# Side-chain edits to a nanobody against a histidine triad protein

The target was a histidine triad (HIT) protein, from a family of nucleotide-binding proteins. The site combined a short helical stretch near its amino terminus with neighbouring loops.

Target sequence: MLDCIFCQIIQGQLPCARIYEDDRVLSFLDINPVARGHALVVPKRHYSTLFHIPPEDLEACIVAAKRVGAAVFKGVGASGLNVLQNNYRAAGQLIDHFHLHLIPRHAHDGFFTAWPGKPYPTGELDRILRKILPEV

Starting nanobody: QVQLVESGGGLVQAGGSLRLSCAASGFTLDNYFMNWFRRAPGKEREFVAAIYVASDYLFYTDSVQGRFTISRDHAKNTVSLQMNSLRPEDTAVYYCAAVDVDGRKFKRYWGQGTRVTVSA

This is the structural model for those sequences.
Amino acid sequence: MLDCIFCQIIQGQLPCARIYEDDRVLSFLDINPVARGHALVVPKRHYSTLFHIPPEDLEACIVAAKRVGAAVFKGVGASGLNVLQNNYRAAGQLIDHFHLHLIPRHAHDGFFTAWPGKPYPTGELDRILRKILPEV
Amino acid sequence: QVQLVESGGGLVQAGGSLRLSCAASGFTLDNYFMNWFRRAPGKEREFVAAIYVASDYLFYTDSVQGRFTISRDHAKNTVSLQMNSLRPEDTAVYYCAAVDVDGRKFKRYWGQGTRVTVSA
């Protein structure tokens, strides 16, 4: 895509710290990492979000993420790994090209320390489920 | 308005050195991925070197690794390419390019180029 920094990297118009590449997927280090070894996995074709990427390329991305994630995990001596994918600005997507983040984790690193969960009020669980099911 | 002006090209003998400079105006380098590309006669434009200014990450194409050095001068708002041990195959028009990495859309600005000729 003409306006996409990841497309420019894929086309060889910008360099990257390449980790892995095949016919469908490119993986490289994030240049602004949140943790040492923070890597990205992107499809070579431009798709905006999880809802736009076709199954073949999505499958190629997650399989590559397994391979690269294992290499990153071992290579930096991580104690954990997040695989994160953001859709739209409200969820933190800044680049409009589907990408998986592979984020190495260590004990007490301050990232995703707790999820602020709350139970549903009475009846709300069933009400929400009934709204979702017709859309599947 | 973003403008890039390259200078320092010329004729040099094989084994010699040359220093290219790219003067930037309309922006500060700090938020940019600064690149050098080259186009040899009859060939496609190819990547040569880059610096991600915020982190001083440096990238070089294999054929220039160890011979070329990209650097920046914040006070002069310039990026330079020191080219040592030049070979005839380094003959090309060299282009500076600036990439805005803070934007949601890819935006790249090109200079007009400076010619480097390396004679045998």

All structures and binding outcomes here were computed, and none was measured. Residues are numbered sequentially along each chain, without an antibody numbering scheme.

Initially, the binder's CDR3 loop covered target Asp3, Cys4, Ile5, Gln8, Gln13 and Leu14, while aromatic residues from CDR1, CDR2 and the framework met target Pro15, Cys16, Ile31 and Asn32. Each trial was built on and compared with the template, the best design so far.

Trial 1. Binder valine 99, which rested against target Leu14 from CDR3, was changed to tyrosine. Predicted affinity decreased. No reliable pose emerged, but the ring may have been too large for the space beside Leu14.

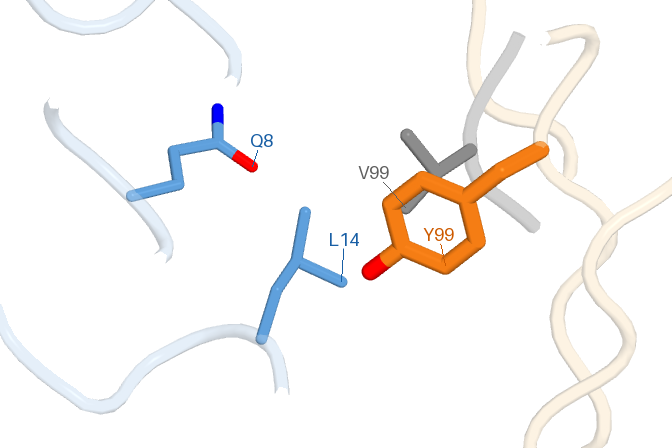
Valine 99 to tyrosine near target Gln8 and Leu14, with the old side chain gray, the new one orange and target residues blue. These views use one predicted model apiece and draw its polar contacts as dashes; the description keeps to bonds found in a majority of the models.

Trial 2. Phenylalanine 33 to isoleucine in CDR1 was paired with tyrosine 57 to alanine in CDR2. The old rings had touched target Pro15 and Ile31, respectively. The pair was inferior by the score. Its placement was uncertain, and lost aromatic packing at either position could have been responsible.

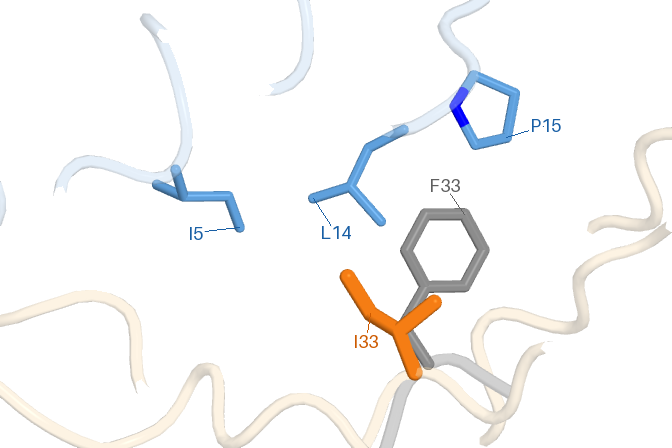
Phenylalanine 33 to isoleucine, with target Ile5, Leu14 and Pro15.

Trial 3. The edit was phenylalanine 106 to arginine in CDR3. Phenylalanine had contacted target Asp3, Cys4, Ile5, Gln8 and Leu14, and shared a backbone hydrogen bond with Asp3. Predicted affinity decreased. The new contacts could not be trusted, though a long, charged chain plausibly suited this partly hydrophobic patch poorly.

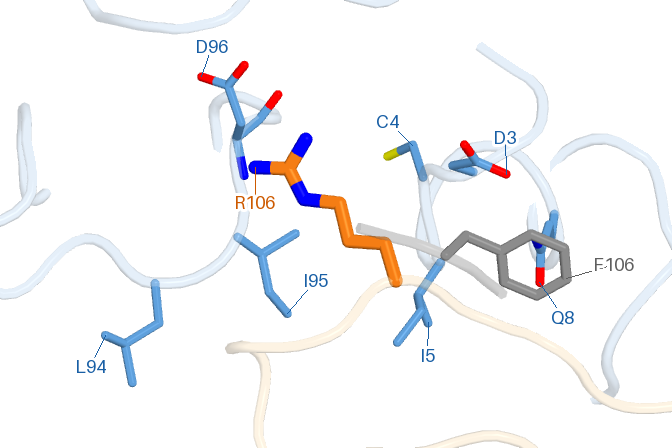
Phenylalanine 106 to arginine, with target Asp3, Cys4, Ile5 and Gln8.

Trial 4. Phenylalanine 106 to alanine removed the same ring from the same patch. The variant was superior by the score and became the template. Alanine kept the backbone bond to target Asp3, touched Ile5 and added a hydrogen bond from its own backbone to Gln8. Binder Arg108 also gained packing against target Gln13. A smaller side chain probably let the loop settle more comfortably.

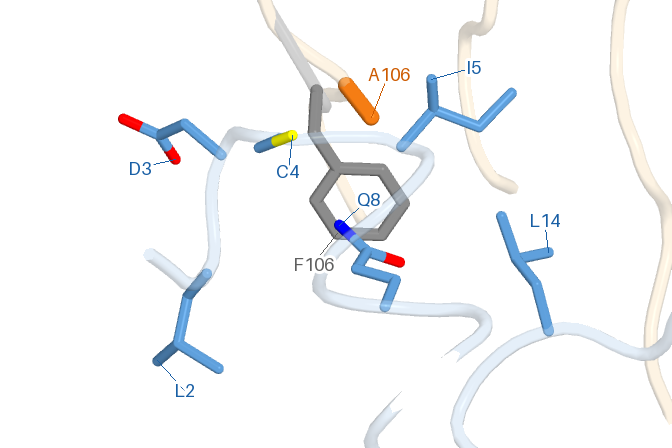
Phenylalanine 106 to alanine, with target Asp3, Ile5, Gln8 and Leu14.

Trial 5. Alanine 106 to proline replaced the residue now bonded to target Asp3 and Gln8 and touching Ile5. Predicted affinity decreased sharply, and alanine stayed. There was no dependable pose, but proline lacks an amide hydrogen and restricts the backbone, so it may have disrupted the pairing with Asp3.

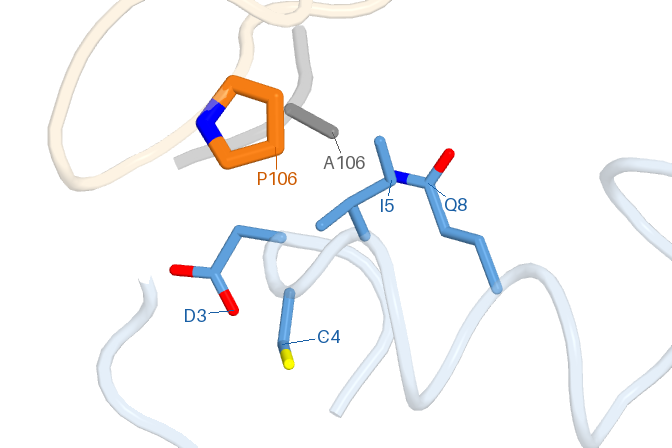
Alanine 106 to proline, with target Asp3, Cys4, Ile5 and Gln8.

Trial 6. In CDR2, phenylalanine 59 to leucine replaced a ring lying on target Pro15 and Cys16. Predicted affinity was essentially unchanged, and the template was kept. Leucine held both contacts and reached Ala17. Elsewhere the binder gained contacts with target Asp30 and Ile31 but lost some with Gln13, Leu14 and Pro15, changes that may have cancelled out.

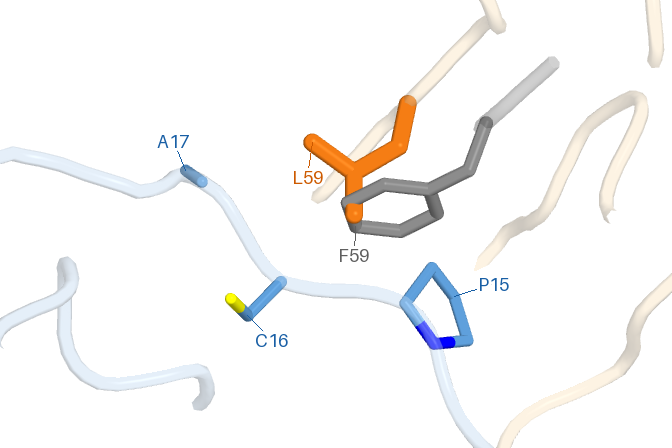
Phenylalanine 59 to leucine, with target Pro15, Cys16 and Ala17.

Trial 7. Phenylalanine 33 to tryptophan accompanied arginine 108 to tyrosine in CDR3. In this template the phenylalanine touched target Leu14, Pro15 and Ile31, while the arginine hydrogen-bonded to Gln8 and the Gln13 backbone. The result was far inferior by the score and could not be placed reliably. Crowding at 33, lost hydrogen bonds at 108, or both could explain it.

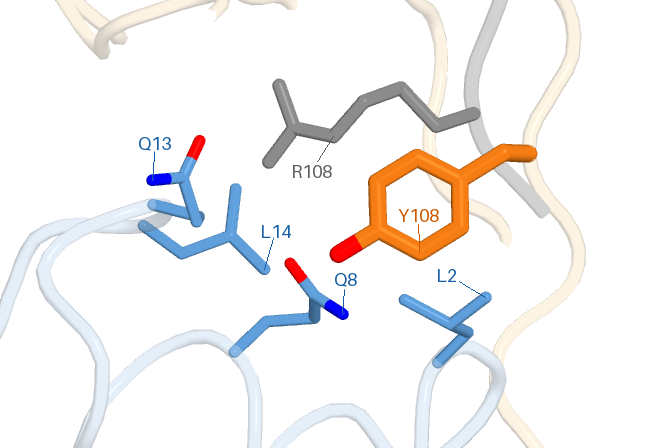
Arginine 108 to tyrosine, with target Gln8, Gln13 and Leu14.

Trial 8. Tyrosine 57 to alanine was combined with arginine 104 to glycine in CDR3. The tyrosine had leaned on target Ile31, and the arginine had formed a salt bridge with target Asp96 while lying against the like-charged Arg89. Predicted affinity increased, and both edits entered the template. Ala57 only grazed Ile31, which binder Phe59 now contacted, and Gly104 made a backbone-to-backbone hydrogen bond with target Ile5. Binder Val101 gained target Leu14, while Ala106 exchanged its Ile5 contact and Gln8 bond for packing on Gln8. Reduced repulsion and a more flexible backbone may have helped, although neither edit was tested alone.

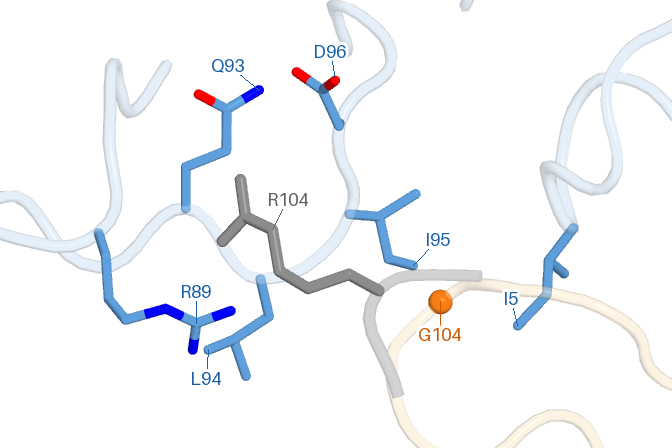
Arginine 104 to glycine, with target Ile5, Arg89 and Asp96.

Trial 9. CDR3 received glycine 103 to leucine and lysine 105 to tyrosine. The glycine had scarcely reached target Leu94, and the lysine had lain against Asp3. A large decrease in predicted affinity followed. Without a credible pose the cause remained open: the loop may have needed glycine's flexibility, a positive charge near Asp3, or both.

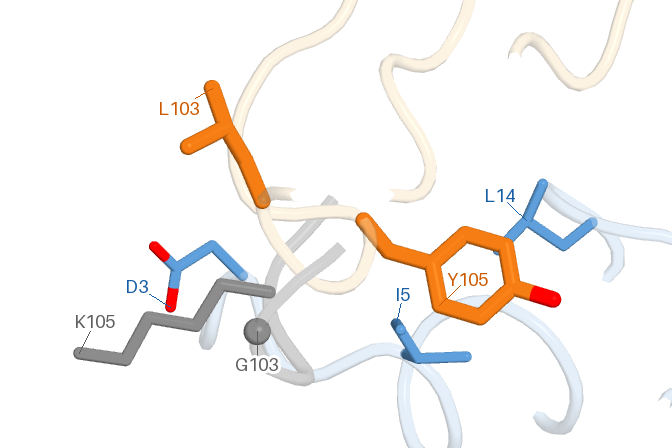
Glycine 103 to leucine and lysine 105 to tyrosine, overlaid on the template's pose, with target Asp3, Ile5 and Leu14.

Trial 10. Phenylalanine 33 to tyrosine added a hydroxyl to the ring covering target Leu14 and Pro15. The variant was about level by the score, so phenylalanine remained. Tyrosine made the same contacts, suggesting that the ring did the work.

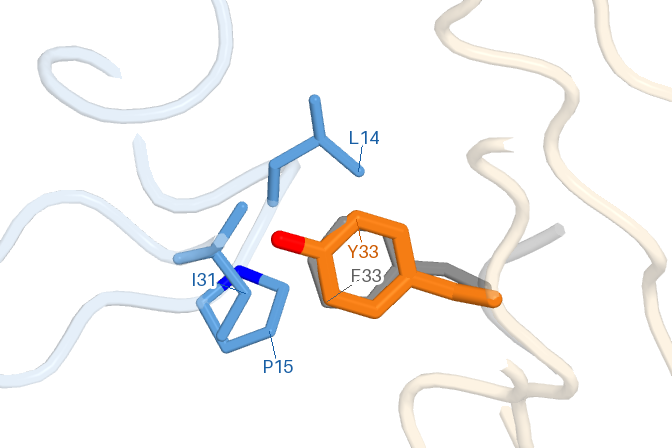
Phenylalanine 33 to tyrosine, with target Leu14, Pro15 and Ile31.

Trial 11. Glycine 104 to tryptophan altered the residue paired with the backbone of target Ile5. Predicted affinity decreased. Tryptophan spread over target Arg89, Gln93, Leu94 and Asp96, but the Ile5 bond disappeared, as did binder Val101's contact with target Leu14. The added surface apparently did not repay the disturbance to CDR3.

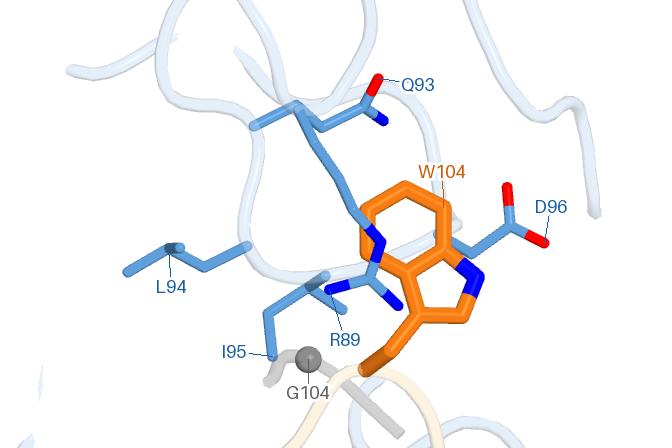
Glycine 104 to tryptophan, with the template overlaid on the new pose beside target Arg89, Gln93, Leu94 and Asp96.

Trial 12. Phenylalanine 33 to isoleucine, this time alone, replaced the ring on target Leu14 and Pro15. By the score, it was inferior. Isoleucine reached only Leu14, and binder Tyr52 traded its contacts with target Asn32 for Pro15. A branched chain seemed less able than a flat ring to span Leu14 and Pro15.

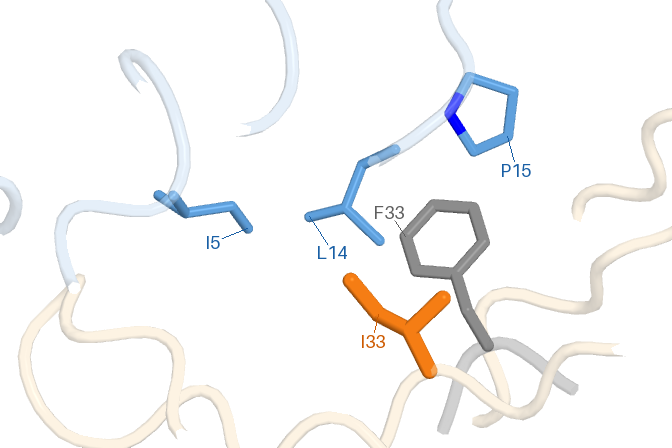
Phenylalanine 33 to isoleucine, with target Ile5, Leu14 and Pro15.

Trial 13. Alanine 106 to phenylalanine restored the starting residue where alanine bonded to target Asp3 and touched Gln8. Predicted affinity decreased. Phenylalanine kept that bond and contacted Asp3, Ile5, Gln8 and Leu14. However, binder Phe33 and Val101 both lost Leu14, and Gly104 lost its bond to Ile5, so the ring appeared to gain contacts at its neighbours' expense.

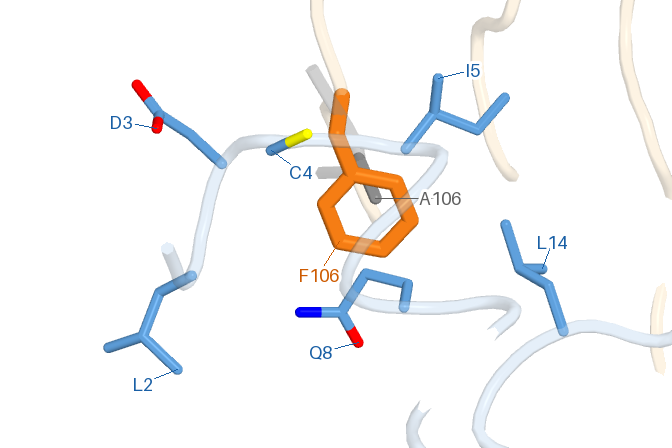
Alanine 106 to phenylalanine, with target Asp3, Ile5, Gln8 and Leu14.

Trial 14. Phenylalanine 33 to isoleucine was joined by valine 99 to phenylalanine. Both old residues had touched target Leu14, and Phe33 also Pro15. This combination was far inferior by the score and gave no trustworthy pose. The decrease exceeded that with isoleucine alone, again suggesting too little room for a ring at 99.

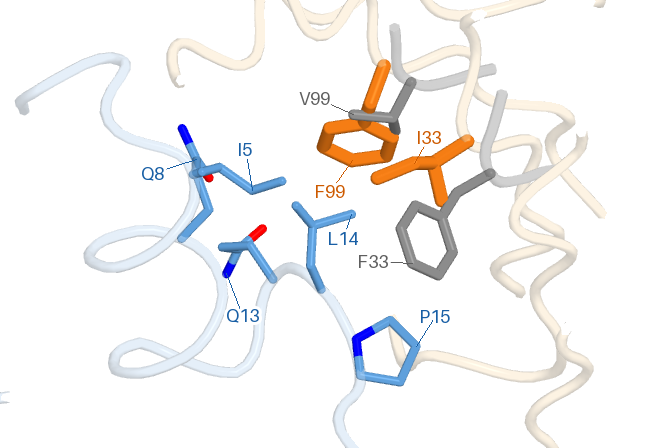
Phenylalanine 33 to isoleucine and valine 99 to phenylalanine, with target Gln13, Leu14 and Pro15.

Trial 15. Arginine 108 to asparagine shortened the side chain that hydrogen-bonded to target Gln8 and the Gln13 backbone. Predicted affinity decreased. Asparagine retained the Gln8 bond but lost Gln13, probably because it was too short to bridge them.

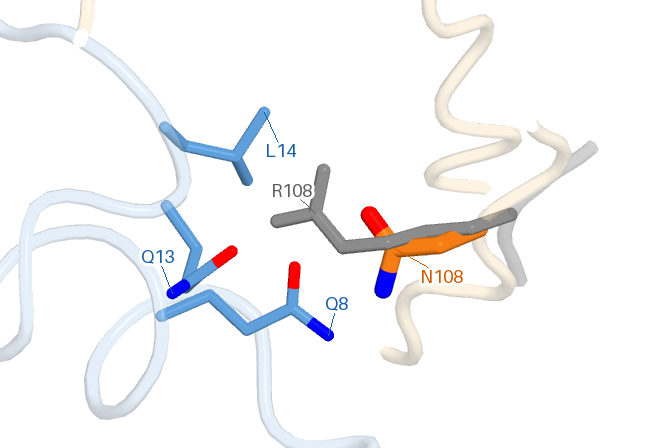
Arginine 108 to asparagine, with target Gln8, Gln13 and Leu14.

Trial 16. In CDR1, asparagine 35 to glutamine lengthened a side chain that only brushed target Gln13. The variant was superior by the score and became the template. Glutamine hydrogen-bonded to the Gln13 backbone, while binder Arg108 lost its packing there but kept its hydrogen bonds. The extra methylene likely brought the amide within reach.

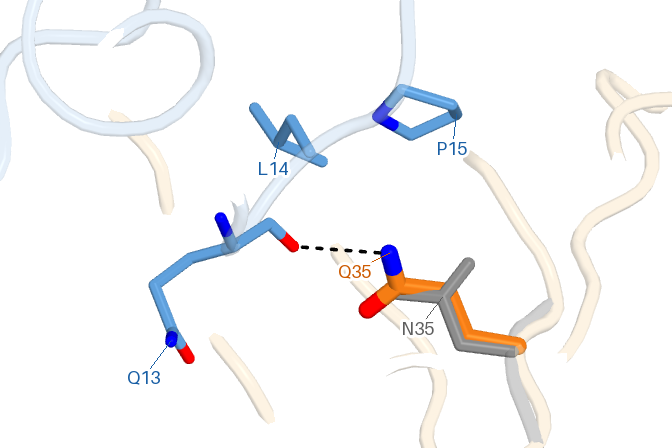
Asparagine 35 to glutamine, with target Gln13, Leu14 and Pro15.

The best design came from trial 16 and carried asparagine 35 to glutamine, tyrosine 57 to alanine, arginine 104 to glycine and phenylalanine 106 to alanine. It was far superior to the start by the score, with moderate confidence in its predicted interface.

Final sequence: QVQLVESGGGLVQAGGSLRLSCAASGFTLDNYFMQWFRRAPGKEREFVAAIYVASDALFYTDSVQGRFTISRDHAKNTVSLQMNSLRPEDTAVYYCAAVDVDGGKAKRYWGQGTRVTVSA

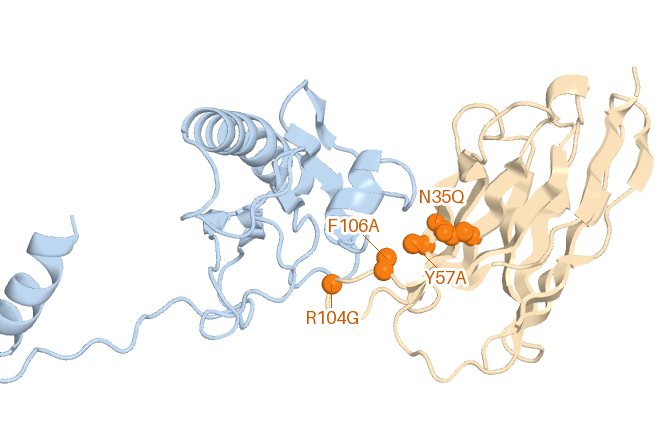
The whole final complex, with the target pale blue, the binder pale orange and side chains that differ from the start as orange spheres.

The predictions favored hydrophobic cover for target Leu14 and Pro15, supplied by binder Phe33, Phe47, Ala50, Phe59, Val99 and Val101, with Tyr52 meeting target Ile31 and Asn32 alongside. Position 33 did best with phenylalanine or tyrosine and 99 with compact valine, while 59 accepted leucine. Polar positions were favored when they had enough reach: glutamine at 35 for the target's Gln13 backbone, and arginine at 108 to bridge that backbone and Gln8.

Along target Asp3 to Ile5, the predictions favored backbone pairing through small binder residues, glycine at 104 and alanine at 106. They weighed against bulk at 99, 104 or 106, proline at 106, isoleucine at 33, asparagine at 108, and leucine at 103 together with tyrosine at 105.